The target is a LuxR family DNA-binding response regulator from Alphaproteobacteria.

Target sequence: MALEKLISIIDDDDSLRVALVGLVRSLGYRASGFSSAEEFLAAGGGAGSACVVTDIQMPGLSGIELKQRLVEGGCHAPVIMITARNEADLHERARASGAHCVLKKPFAPDALIDCLERALAS

Starting nanobody binder, numbered sequentially along the chain: QLQLVESGGGLVQAGGSLRLSCTASGSVRLMGWFRQGPGKEREFVAYIIVGSGATYYADSVKGRFTISRDNAKNTLYLQMNSLKSEDTAVYYCAALRNSRDRRLVWGKGTRVTVSS

Modelled complex:
């Protein structure tokens, strides 16, 4: 029996995090939500995650810094980053960091679905 | 063959309120609203996850619009308050079927016109 892939979702916005966990589960994946990068790393980090979805701007470690920490720890799961719509510099930095996709808030559910499906196909 | 039927559009003055409805003909995992204003691309408004009831809103409508769902009637609602002229659009219901299919299914739309 094949296990469903785990998608880890990191965002300090409670309502968005719950909505993203719900969306990902509605697609048939397992999902775990974390309110900070530090909470995610303390729970085992990227180990077991097939994909990581993270907001860029969070208290403590940013999503870009989180990706760097995951790579340094040997986790090569694709990372999807979320940024506020008026954060052009962060969008560029996220793209340069090697994020699989960068999504600007607010994004439609199909934008995340498309990113996730592509990330998991490779 | 999921079908989505919207209703509730109309003409309303700025500052007013309107409630849109969308009835789905079959089982869905997610329902949401999109809109397309004159000369604009279709944009996301809000969605709700069936079951958990989790919601997500575009920043432009947060605090003014409320998405909700009556599970027994398989009906999605959008309560729109404090309407502005920039809210003028055709509003589309969208849903994900309760299946492995990840494509959104779309309604025909309902027109909302906000006059000043």
């Amino acid at each position: 029996m094949a296990l469903e892939k785990l998608i880890s979702i990191i965002d300090d916005d409670d309502s968005l995090r719950v909505a993203l966990v719900g969306l990902v589960r509605s697609l048939g994946y397992r999902a775990s939500g974390f309110s900070s990068a530090e909470e995610f790393l303390a729970a085992g980090g990227g180990a077991g995650s097939a994909c990581v979805v993270t907001d860029i701007q969070m208290p403590g470690l940013s999503g870009i810094e989180l990706k760097q920490r995951l790579v340094e720890g040997g986790c090569h799961a694709p990372v999807i980053m979320i940024t506020a719509r008026n954060e052009a510099d962060l969008h560029e930095r996220a793209r340069a960091s090697g994020a699989h996709c960068v999504l600007k808030k607010p994004f439609a559910p199909d934008a995340l679905i498309d990113c996730l499906e592509r990330a998991l196909a490779s | 063959q999921l079908q989505l039927v919207e209703s509730g559009g109309g003409l309303v003055q700025a500052g007013g309120s309107l409630r849109l409805s969308c009835t789905a003909s079959g089982s869905v995992r997610l329902m949401g609203w999109f809109r397309q204003g004159p000369g604009k691309e279709r944009e996301f408004v809000a969605y709700i996850i069936v079951g958990s009831g989790a919601t997500y809103y575009a920043d432009s409508v947060k605090g003014r619009f409320t998405i909700s769902r009556d599970n027994a009637k398989n009906t999605l609602y959008l309560q729109m308050n404090s309407l502005k002229s920039e809210d003028t659009a055709v509003y589309y219901c969208a849903a994900l079927r309760n299946s492995r299919d990840r494509r959104l299914v779309w309604g025909k739309g309902t027109r909302v016109t906000v006059s000043s």

All structures and binding effects here are computed predictions, not measurements.

Problem: What follows from changing the binder's tyrosine 47 to lysine?

Solution: The edit is computed to be unfavorable. Tyr47 hydrogen-bonds to the target's Ala19 backbone and rests against Ala19, Leu23 and Pro109, whereas the lysine candidate cannot be placed reliably. This nonpolar patch probably suits a ring better than a charge.

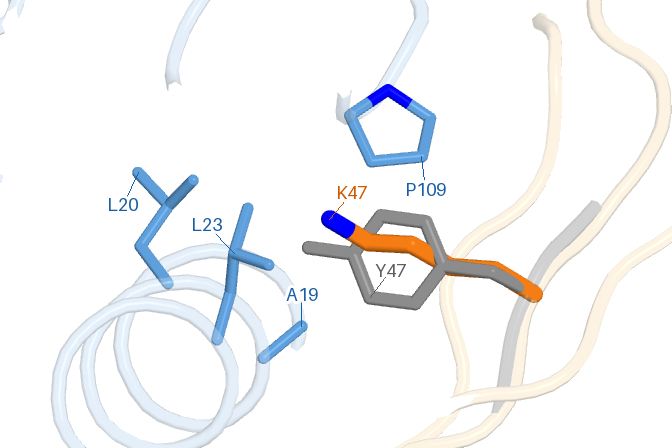
Tyrosine 47 (gray) to lysine (orange), overlaid on the earlier pose, with target Ala19, Leu23 and Pro109 (blue). Only one of the repeated predictions is pictured each time, with dashes for its possible hydrogen bonds; only those that persist from model to model count as bonds in the text.

Problem: How does the binder fare with tyrosine 56 to leucine?

Solution: This is computed to be neutral, so the starting design stays. Leucine preserves tyrosine's contacts with target Leu16 and Ala19, which suggests they need no ring. Elsewhere, binder Arg102 loses its packing against target Ile113 and its salt bridge to Glu117.

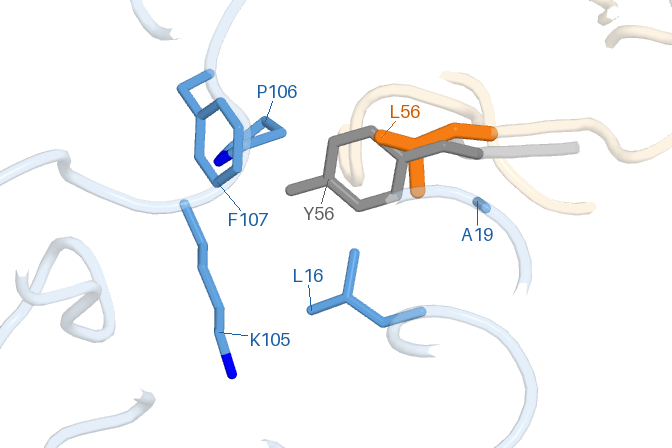
Tyrosine 56 to leucine, beside target Leu16, Ala19 and Pro106.

Problem: What if a candidate combines isoleucine 49 to leucine with aspartate 101 to serine?

Solution: The computed effect is neutral, and neither edit is kept. Leucine, similarly sized and nonpolar, meets target Gly22 and Leu23 as isoleucine does. Binder position 101 makes no lasting contact either way, while Arg102 loses its salt bridge to target Glu117.

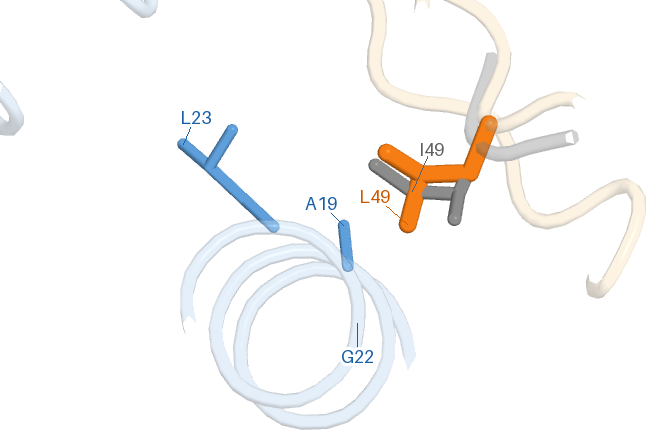
Isoleucine 49 to leucine, with target Ala19, Gly22 and Leu23.

Problem: What does tyrosine 56 to arginine do to the binder?

Solution: Arginine is computed to be unfavorable. Tyrosine's packing against target Leu16 and Ala19 gives way to an uncertain pose, perhaps because those nonpolar side chains cannot compensate a charge.

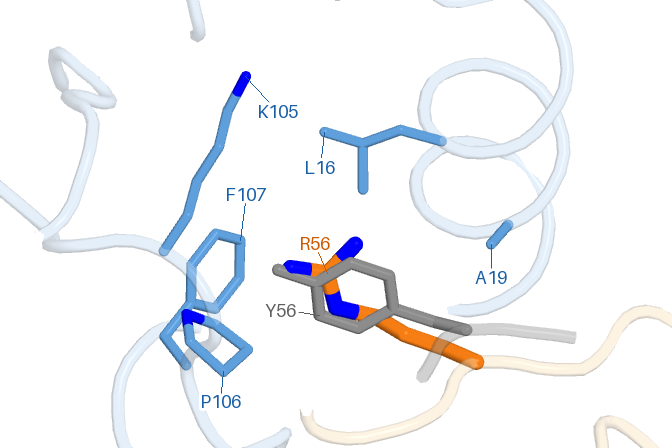
Tyrosine 56 to arginine, near target Leu16, Ala19 and Lys105.

Problem: How does the binder respond to glycine 51 to alanine?

Solution: The edit is computed to be neutral and is set aside. Neither glycine nor the slightly larger alanine holds a contact with the target in this setting.

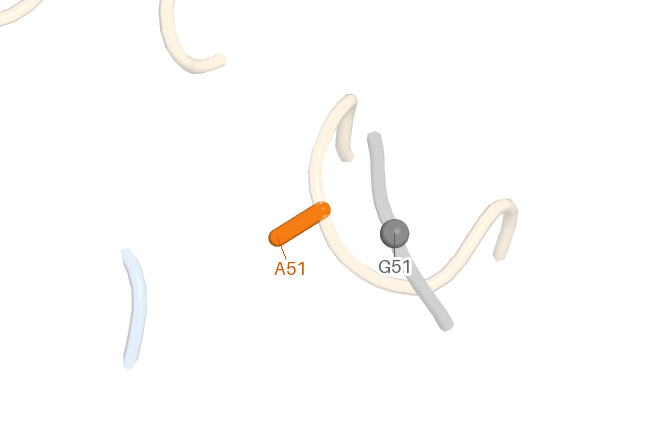
Glycine 51 to alanine, with no target residue close enough to draw.

Problem: What about changing binder tyrosine 47 to methionine?

Solution: The computed effect is unfavorable, and no dependable pose emerges. Methionine is nonpolar but lacks tyrosine's ring and hydroxyl, so hydrophobicity alone seems unable to replace the packing on target Ala19, Leu23 and Pro109 and the backbone hydrogen bond.

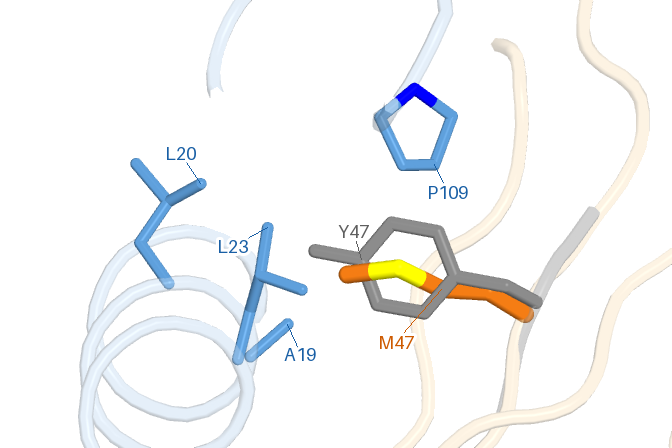
Tyrosine 47 to methionine, with target Ala19, Leu23 and Pro109.

Problem: What comes of editing binder glycine 51 to glutamate?

Solution: Glutamate is computed to be neutral and is not kept. Like glycine, it finds no steady partner on the target. Binder Arg102 loses contact with target Ile113, at no evident cost.

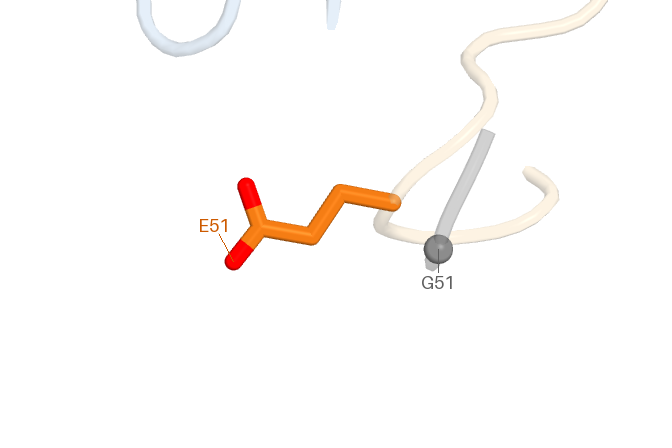
Glycine 51 to glutamate, with no target residue in drawing range.

Problem: How does a candidate with methionine 31 to glutamine compare?

Solution: It is computed to be neutral, leaving the starting design as the running best. Neither side chain consistently touches the target, which may be why the added polarity matters little.

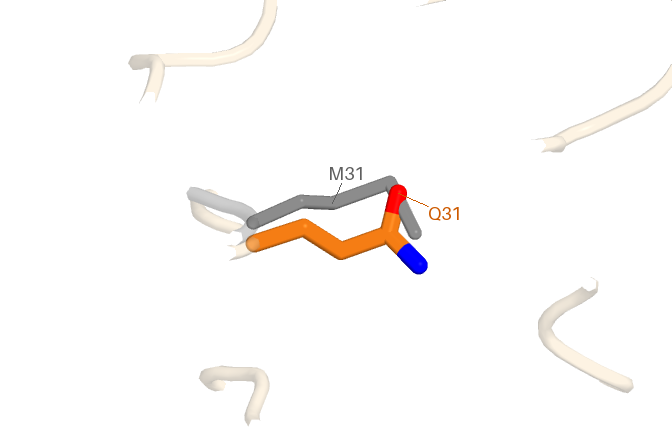
Methionine 31 to glutamine, with no target residue near enough to show.

Problem: What happens when the binder takes arginine 29 to isoleucine and serine 52 to valine?

Solution: Together they are computed to be favorable, and this candidate becomes the running best. Ile29 still lies against target Ser26 but gives up arginine's hydrogen bond to that backbone. Binder position 52 has no steady contact before or after, while Ser99 gains one with target Leu27. That packing may help, but neither edit can be credited alone.

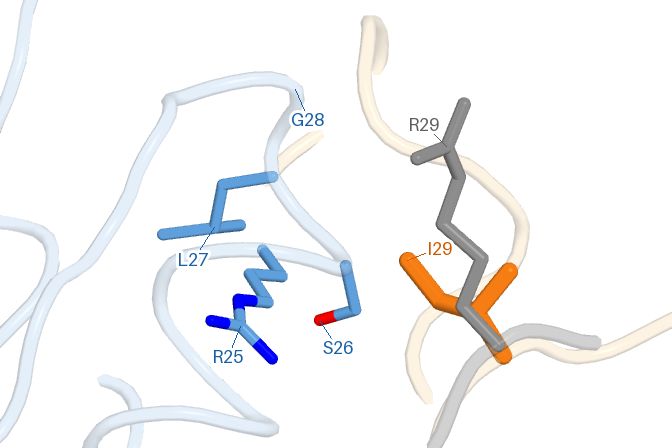
Arginine 29 to isoleucine, beside target Ser26 and Leu27.

Problem: How does the running best respond to tyrosine 47 to arginine?

Solution: This edit is computed to be strongly unfavorable. Tyr47 rests on target Pro109 in the running best, and with arginine the binder has no reliable placement. A flexible, charged side chain probably replaces ring-against-proline packing poorly.

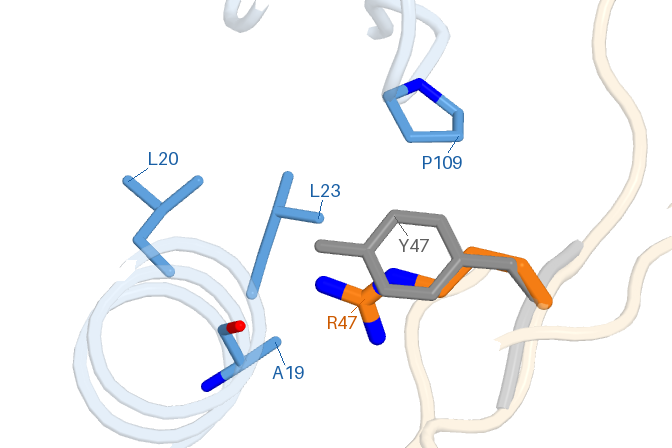
Tyrosine 47 to arginine, overlaid on the earlier pose, with target Ala19, Leu23 and Pro109.

Problem: What is the effect of binder tyrosine 56 to methionine?

Solution: Methionine is computed to be favorable and joins the running best. Tyr56 touches target Leu16 and Pro106, while Met56 keeps only Pro106. Binder Tyr47 gains a hydrogen bond to the target's Phe107 backbone and packing against Ala108, and binder Ile49 reaches target Ala19. Binder Phe44 and Ala58 lose contact with target Pro109 and Pro106, respectively. The slimmer side chain may let its neighbors settle better.

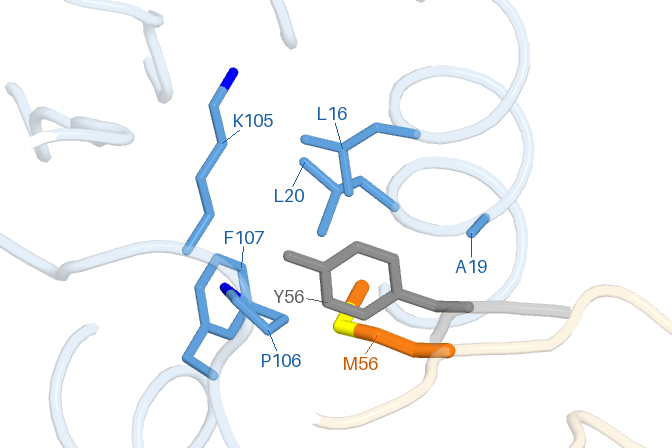
Tyrosine 56 to methionine, with target Leu16, Pro106 and Phe107.

Problem: What if a candidate pairs isoleucine 49 to threonine with leucine 96 to asparagine?

Solution: The pair is computed to be highly unfavorable, leaving the pose uncertain. In the running best, Ile49 covers target Ala19, Gly22 and Leu23, and binder Leu96 meets target Ile113. Polar replacements probably suit these nonpolar helix surfaces badly, though their separate effects are unknown.

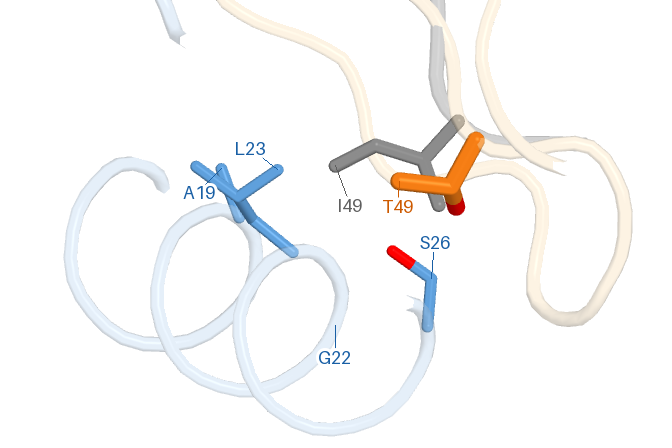
Isoleucine 49 to threonine, near target Ala19, Gly22 and Leu23.

Problem: What does valine 50 to threonine do to the binder?

Solution: The computed result is neutral, so valine stays. The two have similar shapes, and neither engages the target steadily.

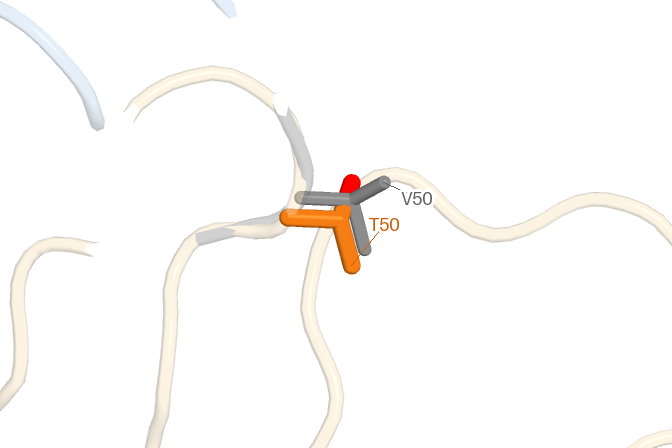
Valine 50 to threonine, with no target residue close enough to draw.

Problem: How does a candidate with tyrosine 47 to leucine and leucine 96 to isoleucine fare?

Solution: It is computed to be strongly unfavorable and cannot be positioned with confidence. Leucine's side chain cannot supply Tyr47's hydrogen bond to target Phe107 and may fit Ala108 and Pro109 less well. Isoleucine's different branching could also disturb binder Leu96's contact with target Ile113. Either edit, or both, may be responsible.

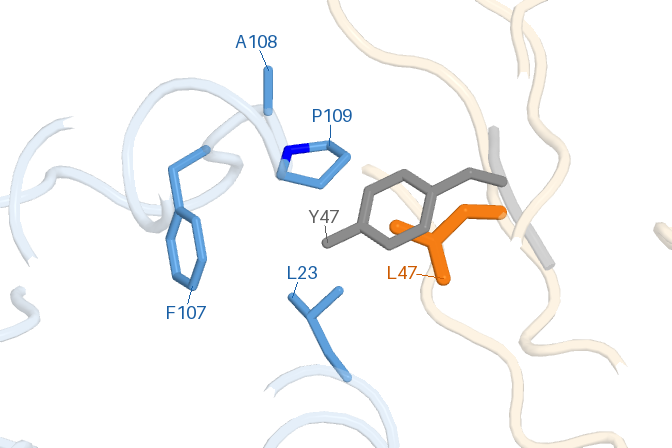
Tyrosine 47 to leucine, with target Phe107, Ala108 and Pro109.

Problem: What follows from binder leucine 96 to lysine?

Solution: Lysine is computed to be very unfavorable. Leucine lies against target Ile113, while the candidate yields no trustworthy pose. Placing a charge against that hydrocarbon side chain is the likely cost.

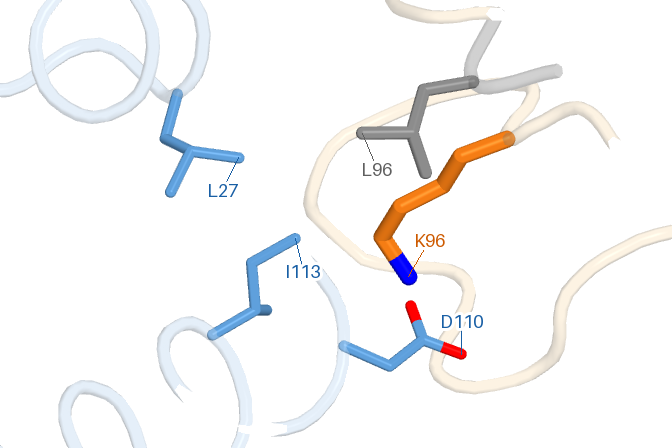
Leucine 96 to lysine, near target Leu27, Asp110 and Ile113.

Problem: What happens with methionine 31 to glutamine plus methionine 56 to tyrosine in the binder?

Solution: The combination is computed to be unfavorable. Position 31 still has no steady contact. Tyr56 trades target Pro106 for Leu16 and Ala19, and binder Ala58 regains target Pro106. Binder Tyr47 loses its hold on target Phe107 and Ala108, as binder Ile49 does on target Ala19. The earlier single edits point to Tyr56 as the likelier cause.

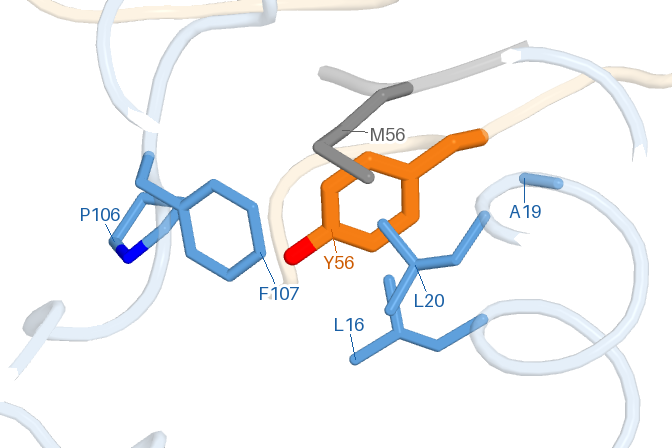
Methionine 56 to tyrosine, with target Leu16, Ala19 and Pro106.

Problem: What does glycine 51 to alanine do in the current running best?

Solution: Here it is computed to be strongly favorable and is carried forward. Glycine has no steady contact, whereas alanine just grazes target Ser26, and binder Val52 now meets target Gly22. These small gains hardly explain so large an effect. Alanine may stiffen the loop in a way that helps only alongside the intervening edits, since it is neutral in the starting design.

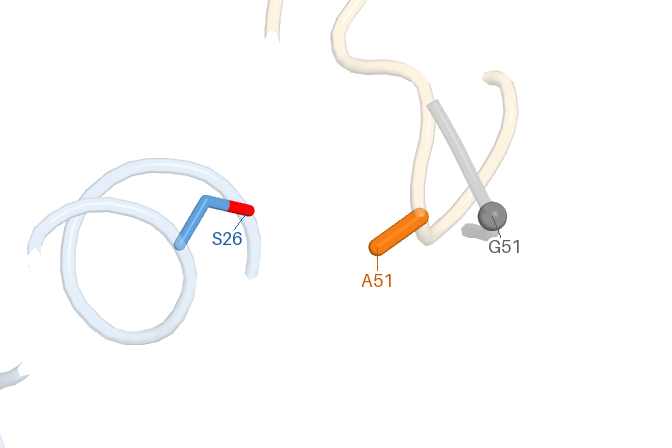
Glycine 51 to alanine, beside target Ser26.

Problem: How does the binder fare with isoleucine 29 to arginine and leucine 104 to phenylalanine?

Solution: These edits are computed to be strongly unfavorable. Arg29 keeps touching target Ser26, adding a hydrogen bond to its backbone and contact with Leu27. Binder Phe104 extends leucine's contact with target Asp110 to Pro109 and Ile113. However, binder Phe34 loses target Ala108, binder Ser99 loses target Leu27, and binder Arg102 loses its salt bridge to target Glu117. The bulkier pair may gain local contacts at the expense of the wider fit.

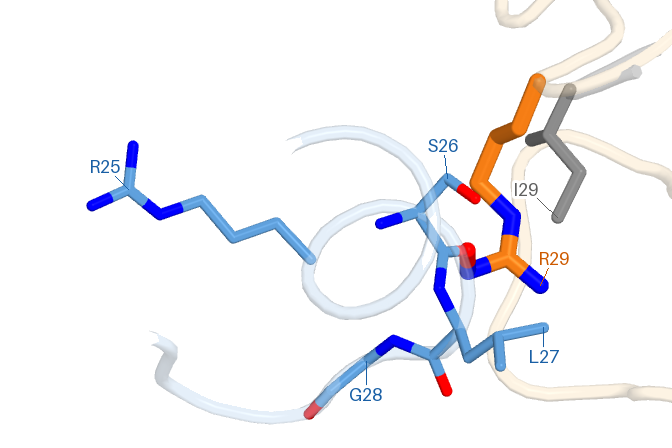
Isoleucine 29 to arginine, with target Ser26 and Leu27.

Problem: What comes of a candidate with alanine 54 to methionine and arginine 102 to methionine?

Solution: It is computed to be neutral and is not adopted. Met54 adds target Leu16 to alanine's contact with Ala19. Binder Met102 keeps arginine's packing on target Leu27, Tyr29 and Ile113 and touches Leu116 and Glu117, but forfeits the hydrogen bonds to Leu27 and Tyr29 and the Glu117 salt bridge. Binder Ile29 gains target Leu23 and Leu27, binder Phe34 shifts from target Ala108 to Asp110, and binder Val52 and Ser99 lose their contacts. New packing may roughly offset the losses.

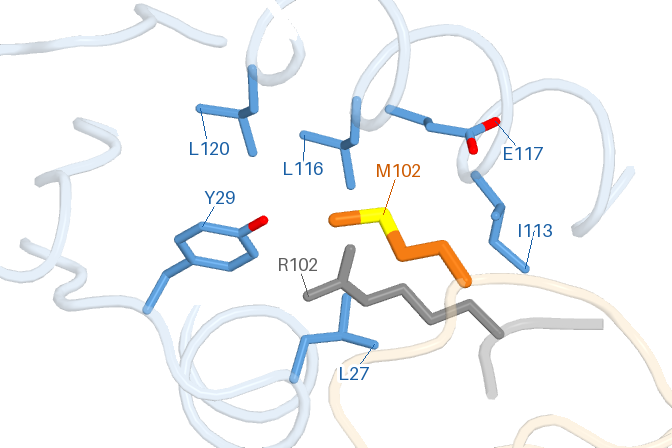
Arginine 102 to methionine, with target Leu27, Tyr29, Ile113, Leu116 and Glu117.

The overall best design carries arginine 29 to isoleucine, glycine 51 to alanine, serine 52 to valine and tyrosine 56 to methionine. It is computed to be far more favorable than the start, with a confidently predicted interface.

Final sequence: QLQLVESGGGLVQAGGSLRLSCTASGSVILMGWFRQGPGKEREFVAYIIVAVGATMYADSVKGRFTISRDNAKNTLYLQMNSLKSEDTAVYYCAALRNSRDRRLVWGKGTRVTVSS

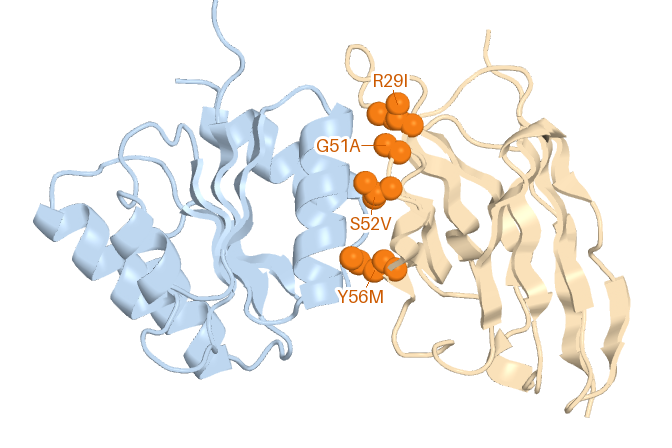
The final complex, with the target pale blue, the binder pale orange and side chains that differ from the start as orange spheres.

The predictions favor a binder that covers this target's nonpolar helix surfaces and its Pro106 to Ala108 loop. Binder position 47 prefers tyrosine over every replacement tried, packing against target Ala108 and Pro109 and hydrogen-bonding to the Phe107 backbone, with binder Phe34 and Phe44 on the same stretch. Aliphatic side chains suit binder position 49, against target Ala19 and Leu23, and binder position 96, against target Ile113. Methionine is preferred at binder position 56, beside target Pro106, and Ala51 is favored in the company of Ile29, Val52 and Met56. Binder Arg102 supplies packing and a salt bridge to target Glu117, though methionine there is tolerated alongside binder Met54.

The predictions argue against positive charge at binder positions 47, 56 and 96, against making 49 and 96 polar together, and against pairing Arg29 with Phe104, whose added contacts come with losses elsewhere in the interface.